Engineer: The target is methylaspartate mutase from Actinomycetes, possibly a single domain of it: MKRLVLLSSVSSDAHTWNLVYLQLLIEELGHDVVNLGACVPDGLLVESALRHGPDLVVLSTVNGHGYGDGKRVITALRAQQALRNTPVVIGGKLGVAGPLEPERVDELRAAGFDAVFGTDAGAEELRRFIGDLVPTSAGGELVT

The starting antibody Fv is: VH: EVTLKESGPALVKPTQTLTLTCTFSGFSSSLFLSSVGWIRQPPGKALEWLANINFEDDKYYNPSLKNRLTISKDTSKNQVVLTMTNMDPVDTATYYCARVYHNYFDVWGQGTMVTVSS VL: DIQMTQSPSSLSASVGDRVTITCLASEDILAALAWYQQKPGKAPKLLIYAADILESGVPSRFSGSGSGTDYTLTISSLQPEDFATYYCQQYIRSPFTFGGGTKVEIK

A model of the two together, with the target as the first chain:
């Protein structure tokens, strides 16, 4: 079933989660992509998510800022009633020296991320996640 | 509708290994985002978290029960299995499985009472 | 580990009363707090997540508030069906821990 995926960055450096690569991956799986590009302000991301009503939001991040930027962005998204049940995932280079510590992964999930992918191996996990995607809402299907 | 149901022995002798199975349904087969967790409650006492297993098959255990717990899942059977070794009478409790969503438990099974008695 | 201290451990109140239950975390949990209701012989039921967001189907007389380490569950007008034990749970970091519970008795 064709889904709508909102793809965005929280920073300008996304070499691990290259936005072009991710868009091509998602389109290869048969889905539509709204790609907001790099350096997306939180307000633009939230407004775009509300306007487009995506079935999934995929955030790409780089370097050591991914944890802090991720927490800020997910807080802004989950503050919106309409986005409370929308699946949101984050991937890319989330930690400066390697994978995030388990405590930080816990904190990202607690803040509202449905999945956290921290390496190039995460592309296969993202592929599975998207293949199993169900439209989100508190009360049913969003496709209409 | 998401449902979970616990099954396993109601009576276990001290030192034996407890094996509990959580059978779940109503999870969408196209999106298995949710983790499954186990929580127990001794009679008249507070809830205690035991273990979670998430979508990525990462496993989290309560360190106070270190080396006694094993959690696994079989998505083909819609089952999560908890094994707890070296049971003791203090482990007598109602055991719940629950759907984990963003680390909290939004849907709970009915629970199964496990008595550990010689 | 993050310790969760609930108070009071029990209370008695009349139908229509405003009831307040508090939950204190040993460190900042950034509003990653859930409240559960458990009736005798039943499984817990989620009432509130993210400290102040009502789960679907929960009556609006229930509300949550707080930040940092201090959190509150409020029942604005106690009903007979609210006789239960209430638990808070932090979910910011494992091990995920529960408060000791507050038993609400209706006179």
């Amino acid at each position: 079933m064709k889904r709508l995926v909102l793809l965005s960055s929280v920073s300008s450096d996304a070499h691990t989660w290259n936005l072009v690569y991710l868009q091509l991956l998602i389109e290869e799986l048969g889905h539509d992509v709204v790609n907001l590009g790099a350096c997306v302000p939180d307000g633009l991301l939230v407004e775009s998510a509300l306007r487009h009503g995506p079935d999934l939001v995929v955030l790409s991040t780089v370097n050591g800022h991914g944890y802090g930027d991720g927490k800020r962005v997910i807080t802004a998204l989950r503050a919106q009633q309409a986005l409370r049940n929308t699946p949101v995932v984050i991937g890319g280079k989330l930690g400066v020296a390697g994978p995030l510590e388990p405590e930080r992964v816990d904190e990202l999930r607690a803040a509202g991320f449905d999945a956290v992918f921290g390496t190039d191996a995460g592309a296969e996990e993202l592929r599975r996640f998207i293949g199993d995607l169900v439209p989100t809402s508190a009360g049913g299907e969003l496709v209409t | 509708e998401v449902t979970l149901k616990e099954s396993g022995p109601a009576l276990v002798k001290p030192t034996q290994t407890l094996t509990l199975t959580c059978t779940f349904s109503g999870f969408s087969s196209s999106l298995f985002l949710s983790s499954v967790g186990w929580i127990r409650q001794p009679p008249g006492k507070a809830l205690e978290w035991l273990a979670n297993i998430n979508f990525e098959d990462d496993k989290y255990y309560n360190p106070s029960l270190k080396n006694r717990l094993t959690i696994s899942k079989d998505t083909s059977k819609n089952q999560v299995v908890l094994t707890m070794t070296n049971m003791d009478p203090v482990d007598t409790a109602t055991y719940y499985c629950a759907r984990v969503y963003h680390n909290y438990f939004d849907v709970w099974g009915q629970g199964t009472m496990v008595t550990v008695s010689s | 580990d993050i310790q969760m201290t609930q108070s009071p451990s029990s209370l008695s109140a009349s139908v229509g009363d405003r009831v307040t239950i508090t939950c204190l975390a040993s460190e900042d949990i950034l509003a990653a707090l859930a409240w559960y209701q458990q009736k005798p012989g039943k499984a817990p039921k989620l009432l509130i997540y993210a400290a102040d967001i009502l789960e679907s189907g929960v009556p609006s007389r229930f509300s949550g508030s707080g930040s940092g380490t201090d959190y509150t569950l409020t029942i604005s007008s106690l009903q007979p069906e609210d006789f239960a034990t209430y638990y808070c749970q932090q979910y910011i970091r494992s091990p995920f821990t529960f408060g000791g519970g507050t038993k609400v008795e209706i006179k």

Where do they meet?

Analyst: Light CDR3 lies against a target helix carrying Glu103, Asp106, Glu107 and Ala110. Heavy CDR2 engages target Arg109, heavy CDR3 reaches the target's loop residues Gly112 and Asp114, and heavy CDR1 rests on target Phe129. Numbering is sequential along each chain. The structures are modeled, so every effect on binding is a prediction too.

Engineer: What does aspartate in place of light Tyr91 do?

Analyst: That candidate is predicted to bind far worse. The CDR3 tyrosine rests on target Ala110, whereas the aspartate version has no reliably modeled complex. A short, charged side chain is probably a poor partner for alanine's methyl group. The start remains our template, the best design so far.

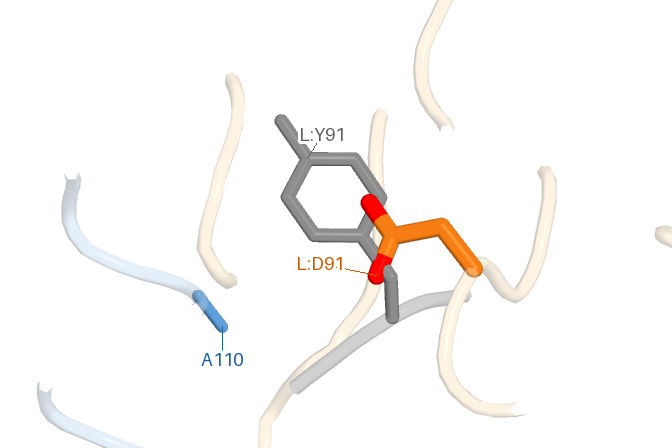
Aspartate in place of light Tyr91 near target Ala110, with the old side chain gray, the new one orange and target residues blue. Only one of the repeated predictions is pictured each time, with dashes for its possible hydrogen bonds; a bond that most other predictions lack is treated as absent in the text.

Engineer: And aspartate in place of light Ile53?

Analyst: This one is predicted to bind better. The CDR2 isoleucine only grazes target Arg84, while aspartate forms a salt bridge with it, which likely explains the gain. Heavy Phe32 also picks up contact with target Phe129. This becomes the template.

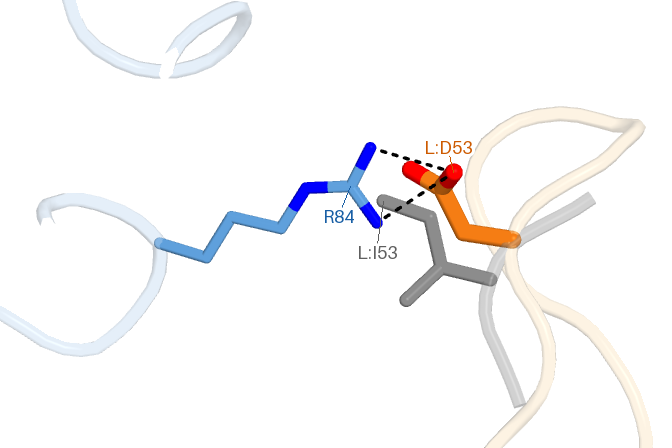
Aspartate in place of light Ile53, with target Arg84.

Engineer: How about tryptophan in place of heavy Tyr101?

Analyst: Predicted binding is worse, so tyrosine stays. Either ring at this CDR3 position merely brushes target Arg84, Asn85 and Asp114, and heavy Glu56 gains contact with target Ala115. The contacts don't explain the decline.

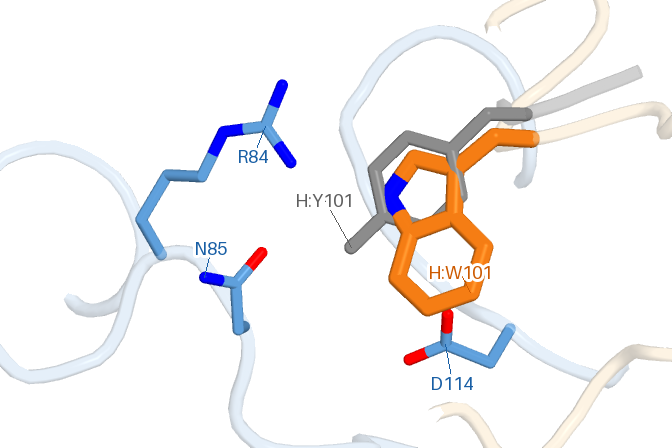
Tryptophan in place of heavy Tyr101, with target Arg84, Asn85 and Asp114.

Engineer: Next door, what about asparagine in place of heavy His102?

Analyst: It is predicted to bind far worse. Histidine fits against target Gly112 and Asp114, hydrogen bonding to the glycine's backbone and to the aspartate. With asparagine, the antibody's placement is uncertain. The smaller amide may be unable to span those partners, and histidine stays.

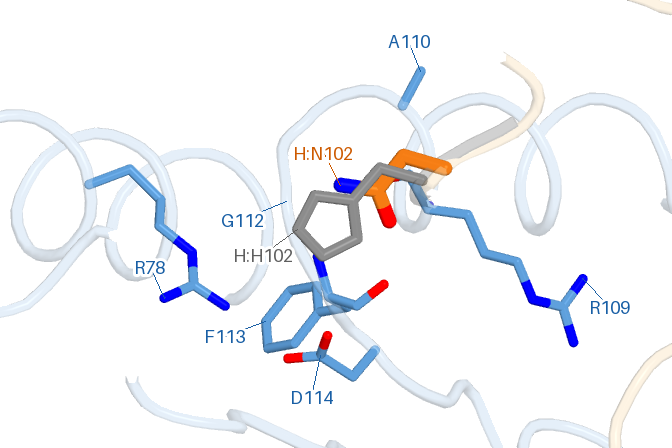
Asparagine in place of heavy His102, overlaid on the template's pose beside target Gly112 and Asp114.

Engineer: What happens with aspartate in place of heavy Asn103?

Analyst: This candidate is also predicted to bind far worse and is set aside. The CDR3 asparagine hydrogen bonds to the backbone of target Asp106, and no dependable arrangement emerges with aspartate. Plausibly it hurts to lose a hydrogen bond donor and bring negative charge to an acidic stretch of helix.

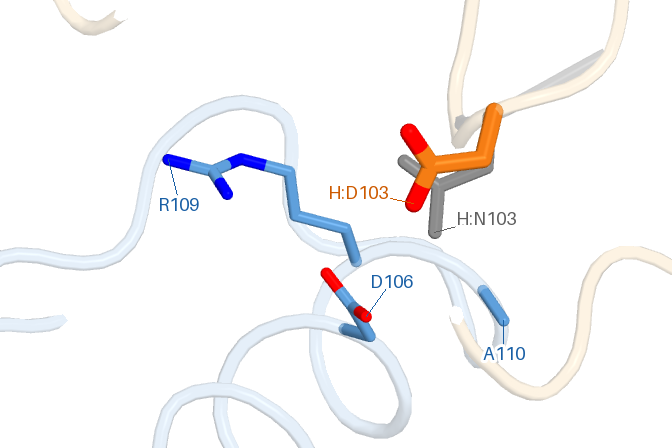
Aspartate in place of heavy Asn103, overlaid on the template's pose beside target Asp106, Arg109 and Ala110.

Engineer: And arginine in place of heavy Tyr60?

Analyst: The antibody is predicted to bind better. The CDR2 tyrosine hydrogen bonds to target Arg109. Arginine instead lies against target Pro102 and Asp106, with a hydrogen bond to the proline's backbone and a salt bridge to the aspartate. The antibody shifts, bringing heavy Asn54 and Asp58 against target Arg109 and heavy Glu56 against target Ala115. These gains apparently outweigh having a like charge near Arg109. The mutation joins the template.

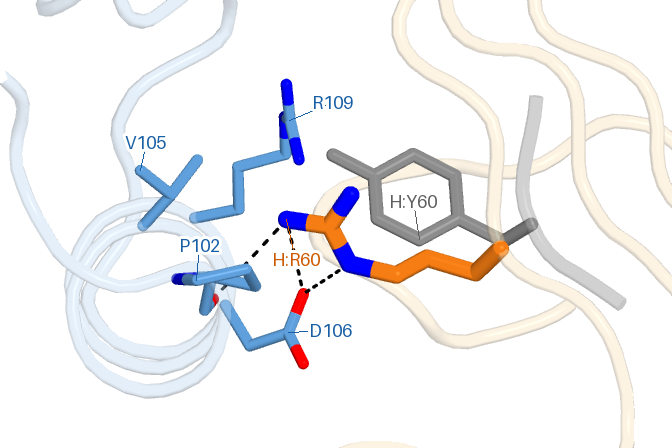
Arginine in place of heavy Tyr60, with target Pro102, Asp106 and Arg109.

Engineer: In the same loop, how does alanine in place of heavy Glu56 fare?

Analyst: Worse, by prediction. Glutamate forms a salt bridge with target Arg109, contacts Ala115 and Phe117, and hydrogen bonds to the Val116 backbone. Alanine touches only target Glu125. Heavy Phe55 gains contact with target Ala115, but the loop loses packing on target Arg109 and Asp106. Glutamate seems to fasten this loop to both helix and strand, and it stays.

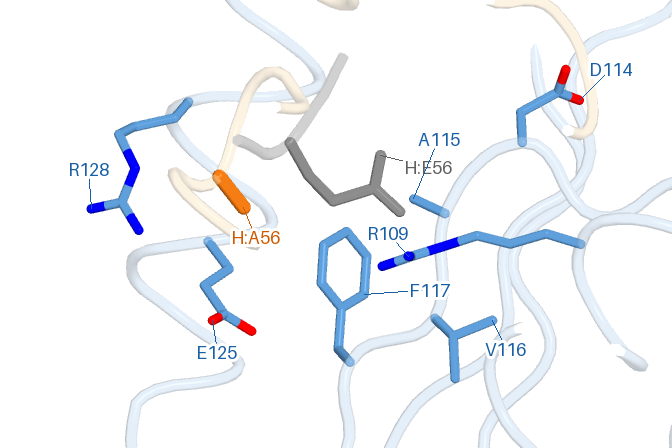
Alanine in place of heavy Glu56, with target Arg109, Ala115, Val116, Phe117 and Glu125.

Engineer: Suppose the heavy chain takes serine in place of Leu31, tyrosine in place of Asn54 and arginine in place of His102.

Analyst: Predicted binding is about the same, so the template stands. In CDR1, Leu31 by now contacts target Arg3, Leu56 and Leu133, whereas serine meets Phe129. Tyrosine keeps asparagine's contact with target Arg109. Arginine preserves the contacts with target Gly112, forms a salt bridge with Asp114 and bonds to the Arg84 backbone, but sits near positively charged Arg78. The antibody also moves, with heavy Phe55 engaging target Arg128 and heavy Lys73 approaching that like charge. Gains and losses may cancel.

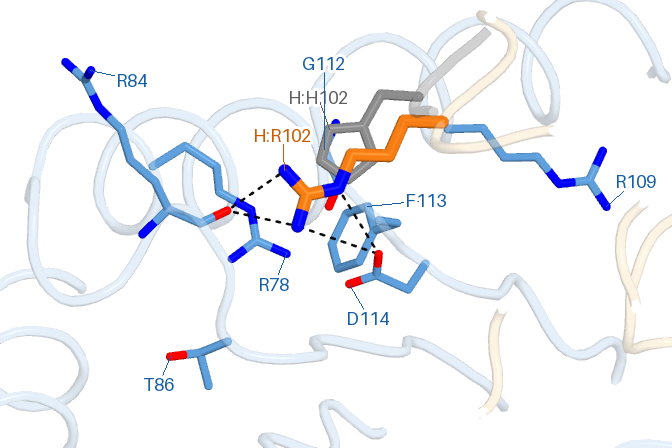
Arginine in place of heavy His102, with target Arg78, Arg84, Gly112 and Asp114.

Engineer: What about glutamate in place of heavy Asn54, methionine in place of light Asp53 and glutamate in place of light Ser94?

Analyst: That combination is predicted to bind far worse and is not kept. Heavy Glu54 pairs with target Arg109, while heavy Glu56 loses that salt bridge and its hold on target Ala115 and Val116. Light Asp53 only skims target Arg84 in this template, and methionine meets Ala79 instead. Light Ser94 hydrogen bonds to target Asp106, but glutamate there finds no lasting partner. As the antibody repositions, heavy Tyr101 and Tyr104 engage target Arg84. Competition for Arg109 and repulsion from Asp106 are plausible, though no single mutation can be blamed.

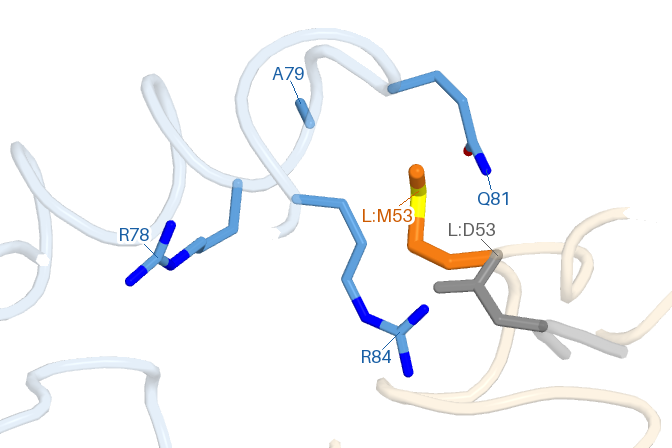
Methionine in place of light Asp53, with target Ala79 and Arg84.

Engineer: And lysine in place of light Arg93?

Analyst: The prediction is essentially unchanged. The CDR3 arginine lies against target Glu103 and Glu107, forming a salt bridge with Glu107. Lysine contacts and pairs with Glu103. Either positive side chain seems to suit this acidic patch, and the template keeps arginine.

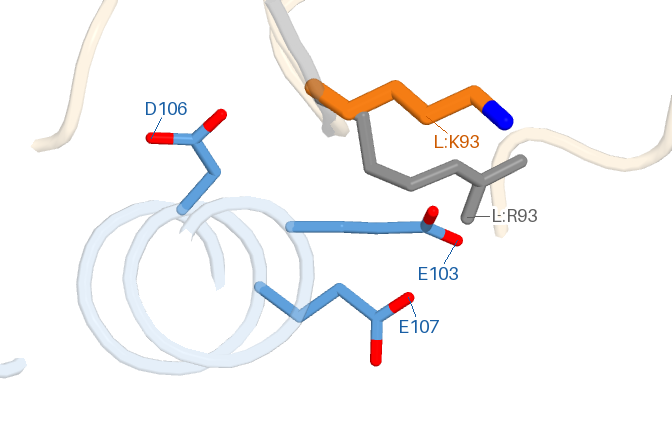
Lysine in place of light Arg93, with target Glu103 and Glu107.

Engineer: What does tyrosine in place of heavy Asn54 do alone?

Analyst: It is predicted to bind about as well as the template, which is retained. Both side chains rest against target Arg109. Heavy Phe55 gains contact with target Arg128 while light Ser94 loses a hydrogen bond to target Asp106, perhaps an even trade.

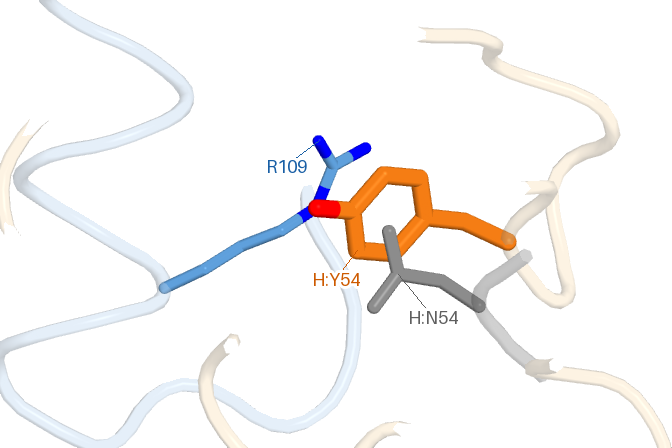
Tyrosine in place of heavy Asn54, with target Arg109.

Engineer: How about isoleucine in place of heavy Leu31?

Analyst: Predicted binding holds about level. Leucine's contacts with target Arg3, Leu56 and Leu133 give way to isoleucine's with Phe129. One largely hydrophobic resting place appears to substitute for another. Leucine stays.

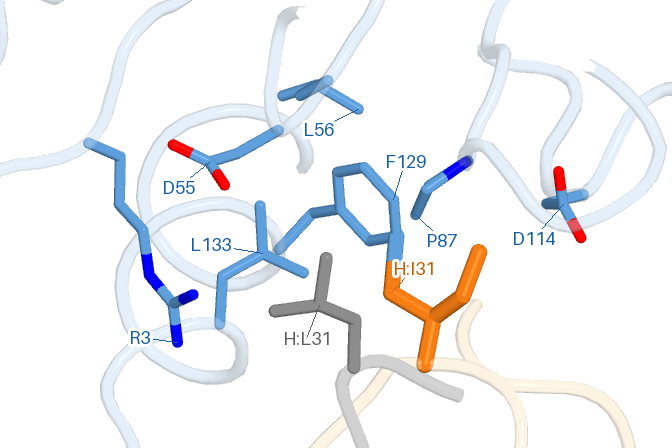
Isoleucine in place of heavy Leu31, with target Arg3, Leu56, Phe129 and Leu133.

Engineer: And phenylalanine in place of heavy His102?

Analyst: The candidate is predicted to bind far worse, and its position on the target is unresolved. Phenylalanine offers a ring but cannot make histidine's hydrogen bonds to target Gly112 and Asp114. Taken with asparagine, and with arginine tolerated in combination, this suggests the position needs both reach and hydrogen bonding. Histidine remains.

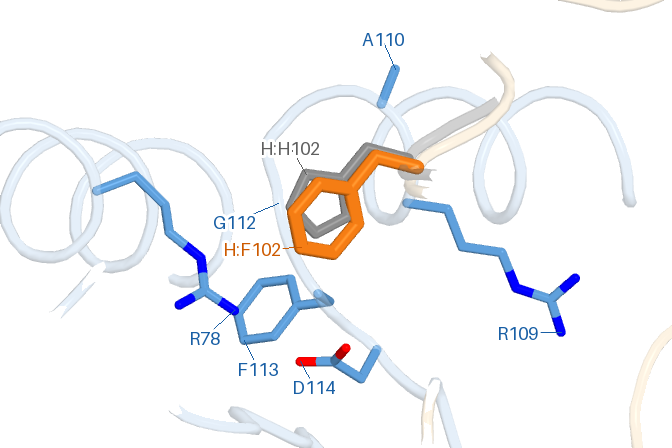
Phenylalanine in place of heavy His102, with target Gly112 and Asp114.

Engineer: What comes of isoleucine in place of heavy Ser34, tyrosine in place of heavy Asn54 and aspartate in place of light Leu30?

Analyst: This candidate is predicted to bind better and becomes the template. In heavy CDR1, Ser34 has no stable target contact, whereas isoleucine touches Thr144 in the target's tail and hydrogen bonds to Val143, backbone to backbone. Heavy Tyr54 maintains contact with target Arg109. In light CDR1, Leu30 hardly reaches target Lys71, but aspartate forms a salt bridge with it.

The antibody settles differently, with heavy Phe24 and Phe32 also meeting the tail. At target Asp106, heavy Arg60 loses packing and light Ser94 a hydrogen bond. Since Tyr54 alone changes little, the tail contacts and new charge pair are likelier contributors, though neither is isolated.

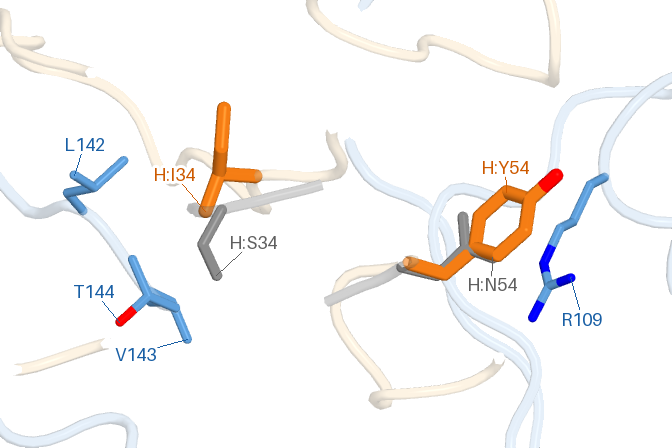
Isoleucine in place of heavy Ser34 and tyrosine in place of heavy Asn54, with target Arg109, Leu142, Val143 and Thr144.

Engineer: Which candidate ranks highest overall?

Analyst: That one, which is predicted to bind far better than the start and has a confidently modeled interface. It carries heavy Ile34, Tyr54 and Arg60 with light Asp30 and Asp53: VH: EVTLKESGPALVKPTQTLTLTCTFSGFSSSLFLISVGWIRQPPGKALEWLANIYFEDDKRYNPSLKNRLTISKDTSKNQVVLTMTNMDPVDTATYYCARVYHNYFDVWGQGTMVTVSS VL: DIQMTQSPSSLSASVGDRVTITCLASEDIDAALAWYQQKPGKAPKLLIYAADDLESGVPSRFSGSGSGTDYTLTISSLQPEDFATYYCQQYIRSPFTFGGGTKVEIK

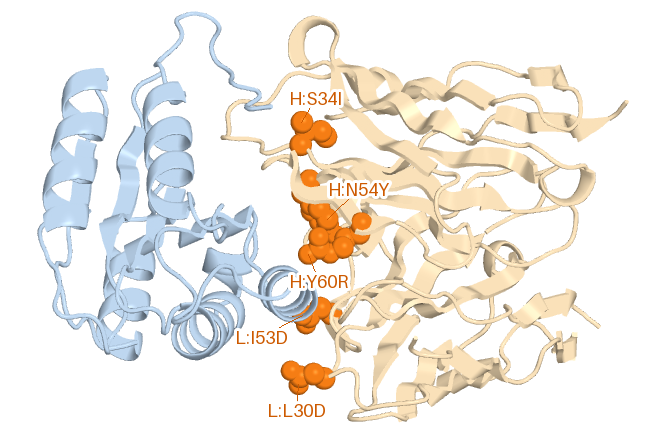
The whole final complex, with the target pale blue, the binder pale orange and side chains that differ from the start as orange spheres.

Engineer: So what does this target want from a binder?

Analyst: At the center, the predictions favor a hydrogen bonding side chain with enough reach, such as heavy His102, at target Gly112 and Asp114. They favor neutral heavy Asn103 at the target's Asp106 backbone, aromatic light Tyr91 on target Ala110, and acidic heavy Glu56 between target Arg109 and the neighboring strand.

Around these, they favor complementary charges: acids at light 30 and 53 for target Lys71 and Arg84, and bases at heavy 60 and light 93 for the target helix's acidic residues. Hydrophobic contact between heavy CDR1 and the target's tail may help too. Heavy 31 tolerates isoleucine, and heavy 54 tyrosine.

They disfavor aspartate at light 91 or heavy 103, asparagine or phenylalanine at heavy 102, alanine at heavy 56 and tryptophan at heavy 101. Glutamates at heavy 54 and light 94 and methionine at light 53 are suspect, but only as a group.